Q: What chemical problem does this site on the DUF309 domain-containing protein from Deinococcales pose?

A: Its mostly helical surface mixes tryptophans and aliphatic side chains with charges of both signs, so a binder must cover greasy patches while accommodating their polar neighbors. All structures and effects described here are computed, not measured, and real binding may differ.

Q: The target sequence is: MRSDLQEGAALFNAGLWWEAHEAWEGPWMSAQGQERQFIQGLILLAAALHKRWHHGSLTSRNFEKALTKLADVPEVYRGINVARLREEVRLALNTEGMHPQIPLPSA

The starting design, an 88-residue minibinder, is: SAIQWLLDPRAREGFSSPSAYADFVFDAALEAADERFRRARSRRRRRIWRNLYKKVRRFRRIAESKSSEERAQLAEQILDDFLVFLPQ

Predicted structure:
């Protein structure tokens, strides 16, 4: 995982999803191709979780858009199991207190 | 308001170019955020709309140096953010 994505991943793993969303926007703007689609997918996953749990909405439009962005990304991308992450987020949208985890490298 | 129908993912199909779409979205989003800021009844709500207004202005500035398709992608991200804070 790019070092500039790691702050957002730590925030995401801690359940600070809007903060993760904001932290990933800069890297997203500088990324191209498949990596750009991957980062945009992460941003949308965080947006979906934030809306679900901090604004009380049951809609999943941000999640559906995330799935579209991630559809062309390999199932495992740069050592991250994207397919597993998508399913963890799906479960977390329906389960209060669940925080999906993006693996971070050891310090 | 114009922002509501723009939230339909097919709304982009009605525009002659990605840049025309993006320009319209940025203008509609600025207007919507400003209106919601003025009507908000809590500090928390006003802060949400103020932050979103600032973000739309920032994205519009960034879009000036981007390709037509990238401008549309920036505009779509703004709409995705609005989806987070608008009622269902």
């Amino acid at each position: 995982m790019r070092s500039d994505l790691q702050e957002g991943a730590a925030l995401f793993n801690a359940g600070l999803w809007w903060e993760a969303h904001e932290a990933w926007e800069g890297p997203w703007m500088s990324a191209q191709g498949q990596e750009r689609q991957f980062i945009q997918g992460l941003i949308l996953l965080a947006a979906a979780l934030h809306k679900r749990w901090h604004h009380g909405s049951l809609t999943s439009r941000n999640f559906e858009k995330a799935l579209t962005k991630l559809a062309d990304v390999p199932e495992v991308y740069r050592g991250i199991n994207v397919a597993r992450l998508r399913e963890e987020v799906r479960l977390a949208l329906n389960t209060e207190g669940m925080h999906p985890q993006i693996p971070l490298p050891s310090a | 308001s114009a922002i509501q129908w723009l939230l339909d993912p097919r709304a982009r199909e009605g525009f002659s170019s990605p840049s025309a779409y993006a320009d319209f979205v940025f203008d509609a989003a600025l207007e919507a955020a400003d209106e919601r800021f003025r009507r908000a009844r809590s500090r928390r709500r006003r802060r949400i709309w103020r932050n979103l207004y600032k973000k739309v202005r920032r994205f519009r500035r960034i879009a000036e140096s981007k390709s037509s398709e990238e401008r549309a992608q920036l505009a779509e991200q703004i709409l995705d953010d609005f989806l987070v804070f608008l009622p269902q």

The opening round is p.Lys66Arg/p.Leu74Ile/p.Leu83Arg. What do those binder residues touch?

A: Loop residue Lys66 grazes the target's Met29. In helix 5, Leu74 rests on target Trp28, while Leu83 lies against Arg61 and hydrogen-bonds to Lys51 through its backbone. The combination is computed to be favorable and becomes the baseline. Arg66 bonds to the Met29 backbone, Ile74 covers both Trp28 and Met29, and Arg83 adds a hydrogen bond to target Asn62. Together these gains may outweigh the arginines' proximity to target Arg36 and Arg61.

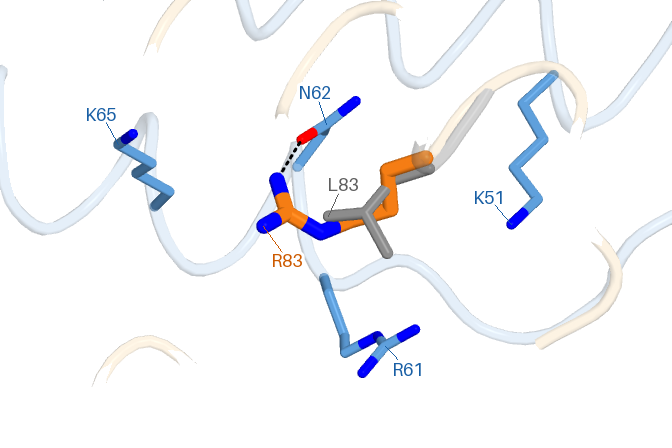
The p.Leu83Arg substitution near target Lys51, Arg61, Asn62 and Lys65, with the old side chain gray, the new one orange and target residues blue. Throughout, dashed lines are the polar contacts of just the one model drawn; only those that persist from model to model count as bonds in the text.

Q: What about p.Trp49Tyr/p.Glu70Gln/p.Gln77Met?

A: Trp49, in helix 4, has no lasting target contact. In helix 5, Glu70 forms a salt bridge with target Arg36 and Gln77 leans on Trp28. Predicted binding is much weaker. Met77 reaches target Ile43 as well as Trp28, but neither Tyr49 nor Gln70 holds a contact. Losing the salt bridge may cost more than methionine gains.

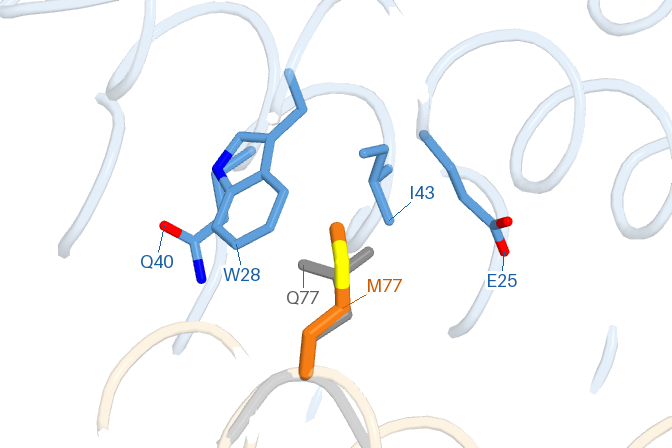
The p.Gln77Met substitution with target Glu25, Trp28, Gln40 and Ile43.

Q: And p.Ile62Met/p.Asp80Asn?

A: Ile62, in helix 4, sits on target Met29. Asp80, in helix 5, nestles against target Leu44, pairs with Lys65 and makes a backbone hydrogen bond to Asn62. This variant badly underperforms in silico, and its placement is uncertain. Asparagine keeps aspartate's shape without its charge, which points to the Lys65 pairing, though Met62 could also be responsible.

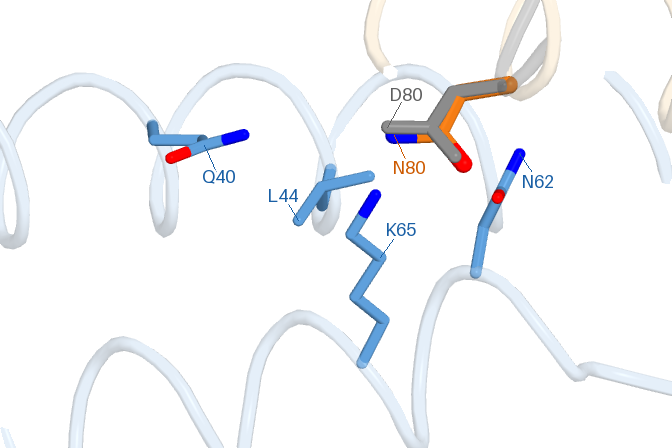
The p.Asp80Asn substitution, overlaid on the baseline pose, with target Gln40, Leu44, Asn62 and Lys65.

Q: What does p.Leu86Met do?

A: Leu86, in the tail after helix 5, hydrogen-bonds to target Lys51 through its backbone. Predicted binding is essentially unchanged, so the baseline stays. Met86 only brushes Lys51, suggesting that the choice between these hydrophobic side chains matters little.

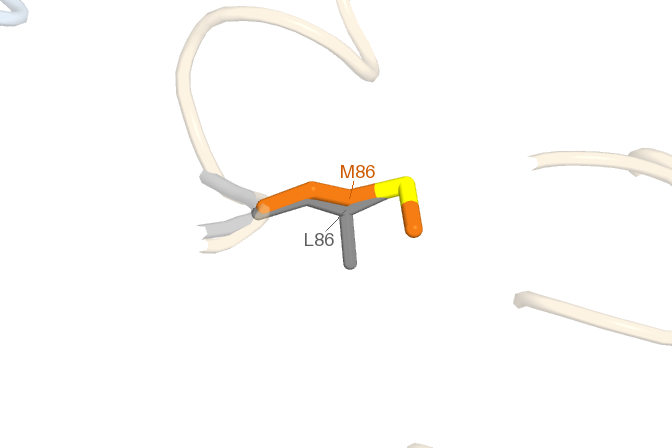
The p.Leu86Met substitution, with no target residue near enough to draw.

Q: How does p.Arg44Glu/p.Phe85Asn fare?

A: Arg44, in helix 4, skims target His54 and His55, while Phe85, in helix 5, presses against target Trp18 and His55. The pair is expected to reduce affinity sharply. Glu44 remains peripheral, and Asn85 hardly reaches either ring. A small amide probably cannot replace the aromatic packing, although the charge reversal may contribute.

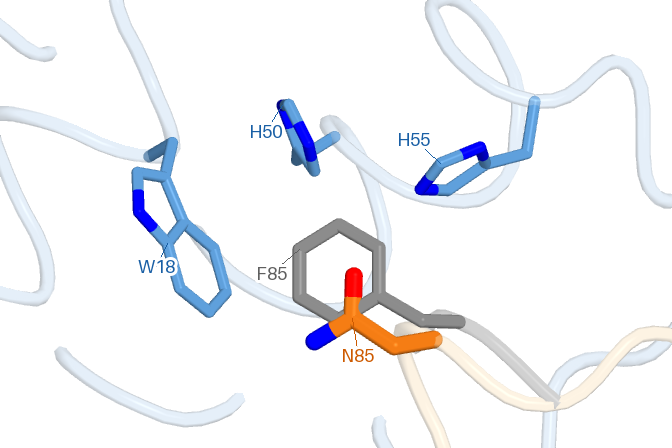
The p.Phe85Asn substitution with target Trp18, His50 and His55.

Q: Next is p.Leu7Tyr/p.Arg44Thr/p.Phe59Ile.

A: Leu7, in helix 1, lightly touches target Arg61, and Arg44 borders the target histidines. Phe59, in helix 4, lies across target Glu25 and Met29. The set is computed to be strongly unfavorable, with no reliable binding arrangement. Phe59 has the most substantial contacts to lose, so its ring may matter, but the cause is unresolved.

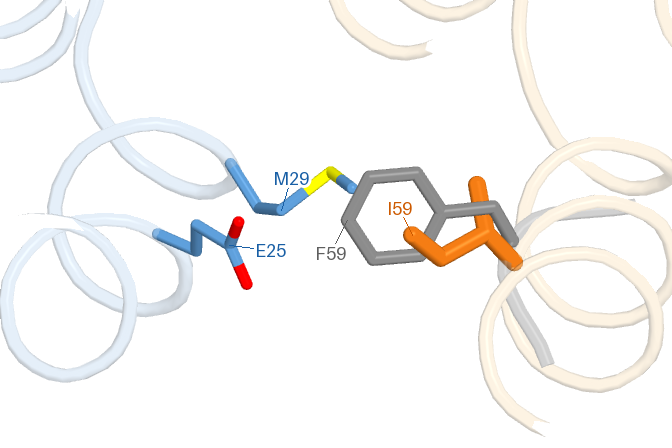
The p.Phe59Ile substitution, overlaid on the baseline pose, with target Glu25 and Met29.

Q: What happens with p.Arg66Gln/p.Glu70Lys?

A: Arg66 bonds to the backbone of target Met29, and Glu70 pairs with target Arg36. The variant is predicted to bind far more weakly. Gln66 makes no persistent contact, and Lys70 puts a positive charge beside Arg36. Turning attraction into repulsion is the likely problem.

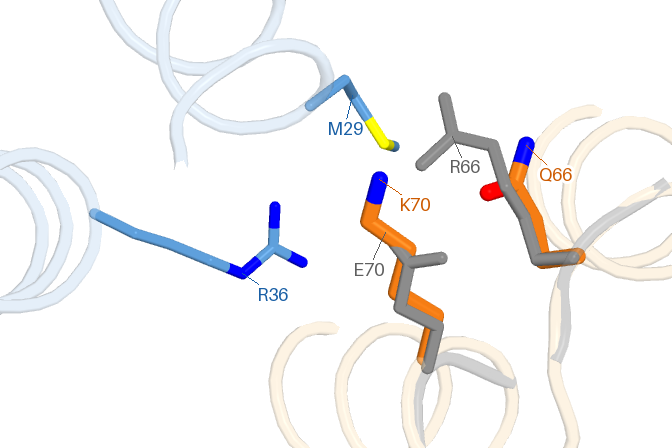
The p.Arg66Gln/p.Glu70Lys substitutions with target Met29 and Arg36.

Q: And p.Arg45Lys/p.Ile62Tyr/p.Glu70Arg?

A: Arg45, in helix 4, grazes target His55, Ile62 contacts Met29, and Glu70 again starts paired with Arg36. Predicted binding is considerably weaker. Lys45 loses touch, while Tyr62 stays on Met29. Arg70 lies against Trp28 and Arg36 and takes over the Met29 backbone bond from binder Arg66. Those contacts apparently do not make up for placing like charges together.

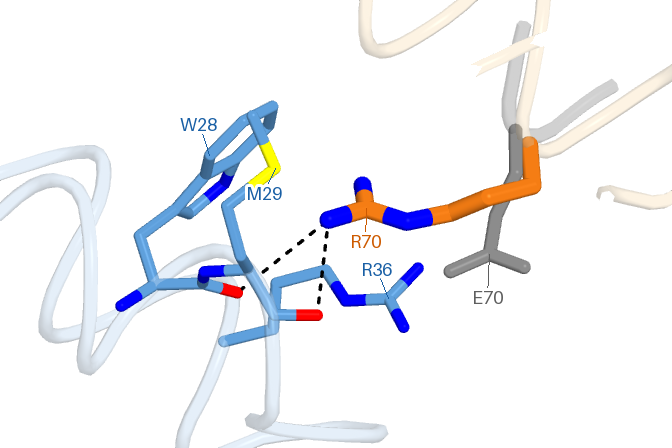
The p.Glu70Arg substitution with target Trp28, Met29 and Arg36.

Q: What about p.Gln77Asp/p.Asp80Thr?

A: Gln77 rests on target Trp28, and Asp80 engages Leu44, Asn62 and Lys65. These substitutions are expected to reduce affinity greatly. Neither new residue keeps a stable contact. Aspartate is probably too short and polar for the tryptophan surface, and threonine cannot form a salt bridge.

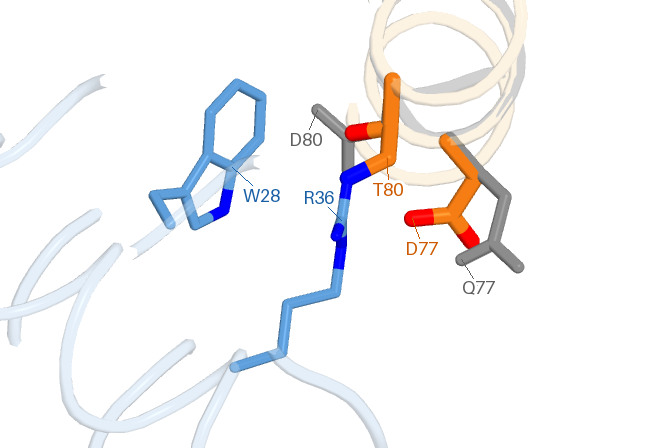
The p.Gln77Asp/p.Asp80Thr substitutions, with the baseline binder overlaid on the new pose, and target Trp28 and Arg36.

Q: How about p.Leu7Met/p.Gln73Asn/p.Leu86Gln?

A: Leu7 brushes target Arg61, Gln73 in helix 5 hydrogen-bonds to Arg36, and the Leu86 backbone bonds to Lys51. The variant underperforms in silico by a wide margin and cannot be placed with confidence. The shorter Asn73 might fall short of Arg36, but no contacts are available to confirm that.

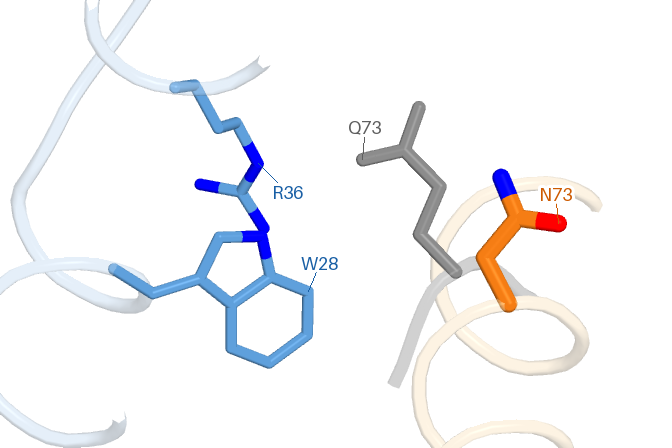
The p.Gln73Asn substitution with target Trp28 and Arg36.

Q: Then comes p.Gln73Phe/p.Gln88Asn.

A: Gln73 bonds to target Arg36, and the terminal Gln88 makes a backbone hydrogen bond to Arg61. The result is computed to be highly unfavorable. Phe73 spreads over target Trp28, Arg36 and Gln40, and Asn88 settles against target Thr59. Both original hydrogen bonds vanish and binder Ile74 leaves Trp28, so the ring may be displacing useful contacts.

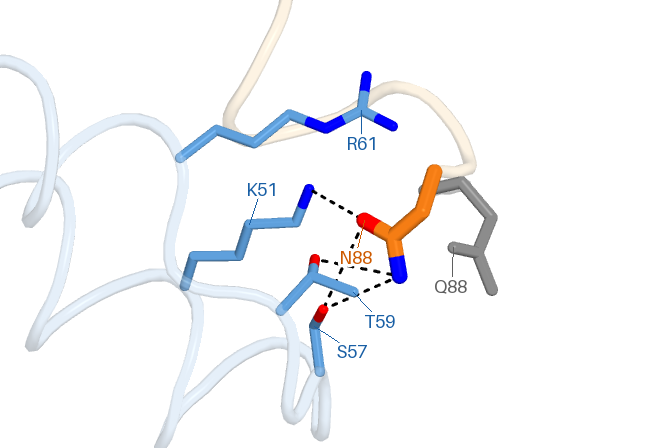
The p.Gln88Asn substitution with target Lys51, Ser57, Thr59 and Arg61.

Q: What does p.Arg83His/p.Val84Tyr/p.Gln88Trp do?

A: Arg83 contacts target Lys51, Arg61 and Asn62. Val84, in helix 5, fits among target Trp18, Ala47 and Lys51, and Gln88 bonds to Arg61. Predicted binding is far weaker. His83 keeps similar partners, Tyr84 extends to target His21 and His50, and Trp88 merely grazes Lys51. Meanwhile binder Asp80 loses Leu44 and Asn62, suggesting that the added bulk shifts the helix.

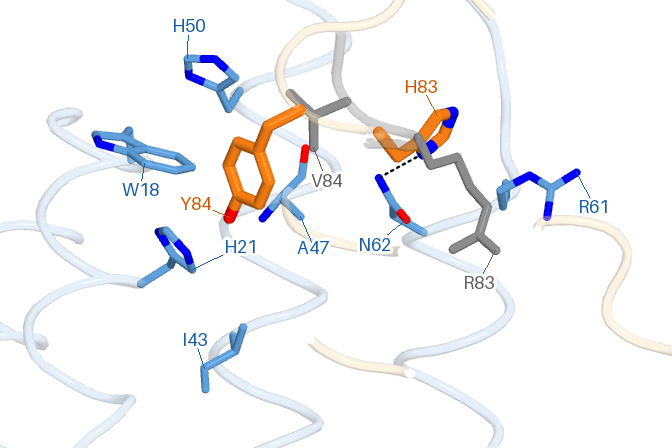
The p.Arg83His/p.Val84Tyr substitutions with target Trp18, His21, Ile43, Ala47, His50, Arg61 and Asn62.

Q: And p.Arg66Glu/p.Gln88Asp?

A: Arg66 bonds to the target's Met29 backbone while sitting near Arg36, and Gln88 has its backbone bond to Arg61. This pair is expected to enhance affinity and becomes the baseline. Glu66 has no regular partner, but Asp88 forms a salt bridge with target Lys51 and adds hydrogen bonding to the Arg61 backbone. The new charge pair and relief of repulsion near Arg36 could both help.

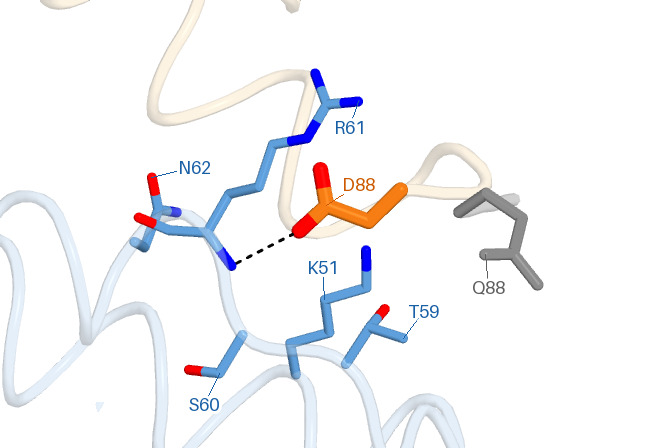
The p.Gln88Asp substitution with target Lys51, Thr59, Ser60, Arg61 and Asn62.

Q: What about p.Leu7Asn/p.Ile48Val?

A: In this baseline, the Leu7 backbone bonds to target Arg61, and Ile48 in helix 4 skims His55. The variant is predicted to bind much more weakly. Asn7 keeps its bond, Val48 loses contact, and binder Asp88 trades a bond to the Arg61 backbone for one to target Ser57. These modest changes do not readily explain so large a loss.

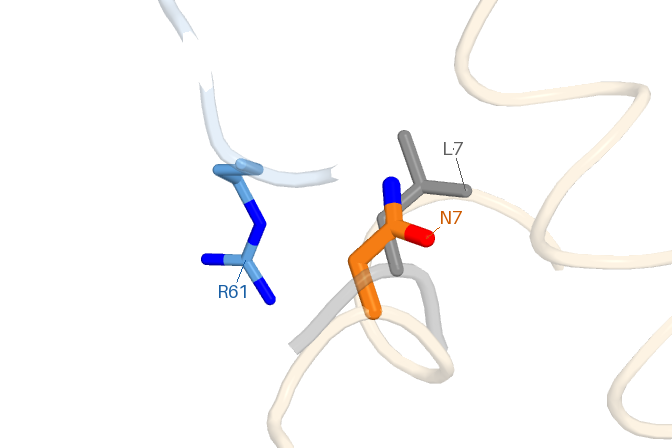
The p.Leu7Asn substitution with target Arg61.

Q: How does p.Lys55Asn/p.Gln73Tyr/p.Asp80Thr fare?

A: Binder Lys55, in helix 4, forms a salt bridge with target Glu25. Gln73 now leans on Trp28, and Asp80 still engages Leu44, Asn62 and Lys65. The combination is computed to be very unfavorable, leaving no trustworthy pose. Removing the charges that pair with Glu25 and Lys65 is a plausible cause, and tyrosine may add crowding.

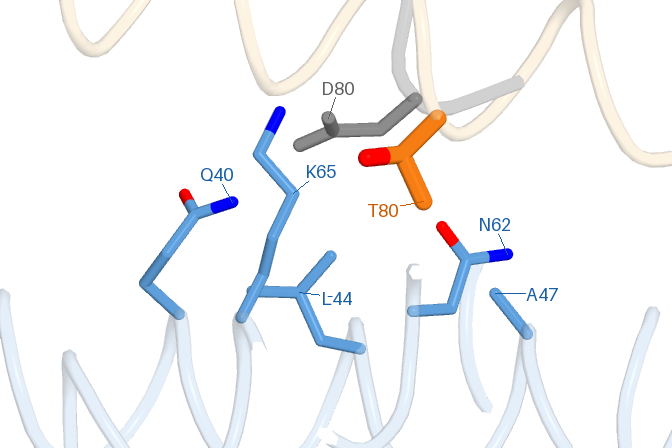
The p.Asp80Thr substitution with target Gln40, Leu44, Ala47, Asn62 and Lys65.

Q: And p.Gln77Leu?

A: Gln77 lays its polar side chain against target Trp28. The leucine variant outperforms the baseline in silico and replaces it. Leu77 keeps Trp28 and adds Gln40 and Ile43, although binder Leu7 loses its bond to Arg61. As the only substitution, it earns the credit, probably by filling a hydrophobic patch. Methionine also reached Ile43, so that earlier loss may owe more to its companions, particularly p.Glu70Gln.

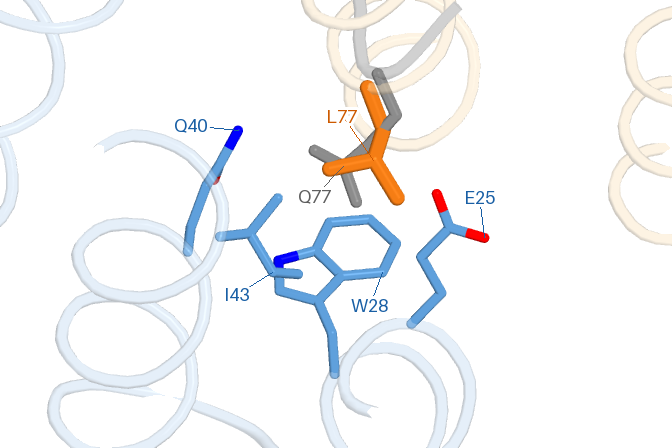
The p.Gln77Leu substitution with target Glu25, Trp28, Gln40 and Ile43.

Q: What happens with p.Glu76Arg/p.Asp80Ser/p.Asp81Arg?

A: All lie in helix 5. Glu76 grazes target Lys65, and Asp80 now bonds to Gln40 alongside its usual partners. Asp81 touches target Trp18 and bonds to His21, close to the like-charged Glu25. Predicted binding is drastically weaker, and the binder finds no dependable position. Stripping acids from around Lys65 while adding long cations probably overwhelms any benefit near Glu25.

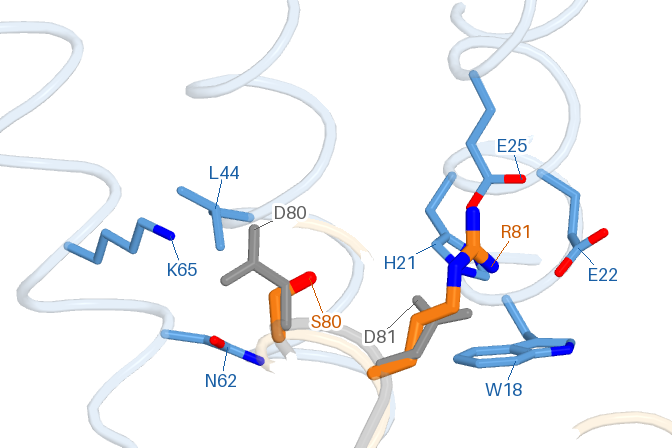
The p.Asp80Ser/p.Asp81Arg substitutions, overlaid on the baseline pose, with target Trp18, His21, Glu22, Glu25, Leu44, Asn62 and Lys65.

Q: Which design comes out best?

A: The one carrying p.Lys66Glu/p.Leu74Ile/p.Gln77Leu/p.Leu83Arg/p.Gln88Asp. It is predicted to bind far more tightly than the start, with a confidently modelled interface.

Its sequence is: SAIQWLLDPRAREGFSSPSAYADFVFDAALEAADERFRRARSRRRRRIWRNLYKKVRRFRRIAESESSEERAQIAELILDDFRVFLPD

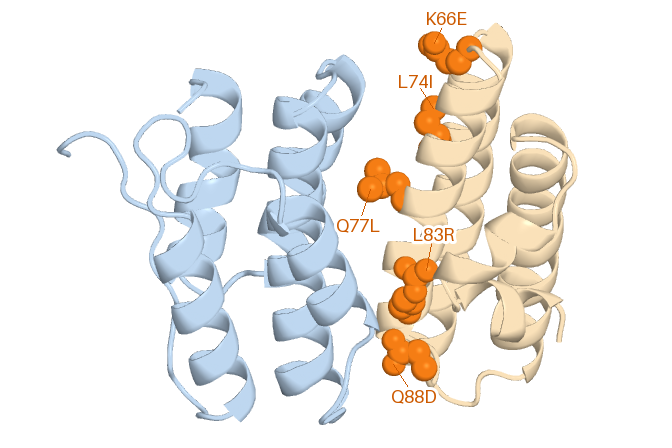
The whole final complex, with the target pale blue, the binder pale orange and side chains that differ from the start as orange spheres.

Q: So what does this target want from a binder?

A: The predictions favor a helix 5 that combines snug hydrophobic packing with well-placed acids. Binder Ile74 and Leu77 cover the target's Trp28 region, supported by Phe59 and Ile62 on Met29, while compact Val84 and aromatic Phe85 cover Trp18. Leucine at 77 is the one gain shown in isolation.

Around that packing, they favor complementary charges: binder Glu70 facing target Arg36, Asp80 facing Lys65, Asp88 facing Lys51, and Lys55 facing Glu25. Binder Gln73, Asp81 and Arg83 supply hydrogen bonds, and position 86 accepts leucine or methionine.

They disfavor losing the acid at 70 or 80, adding aromatic bulk at 73 or 84, and putting short polar residues at 77 or 85. Those warnings come from combined substitutions, so they are firmest where the pattern repeats, as at 70 and 80.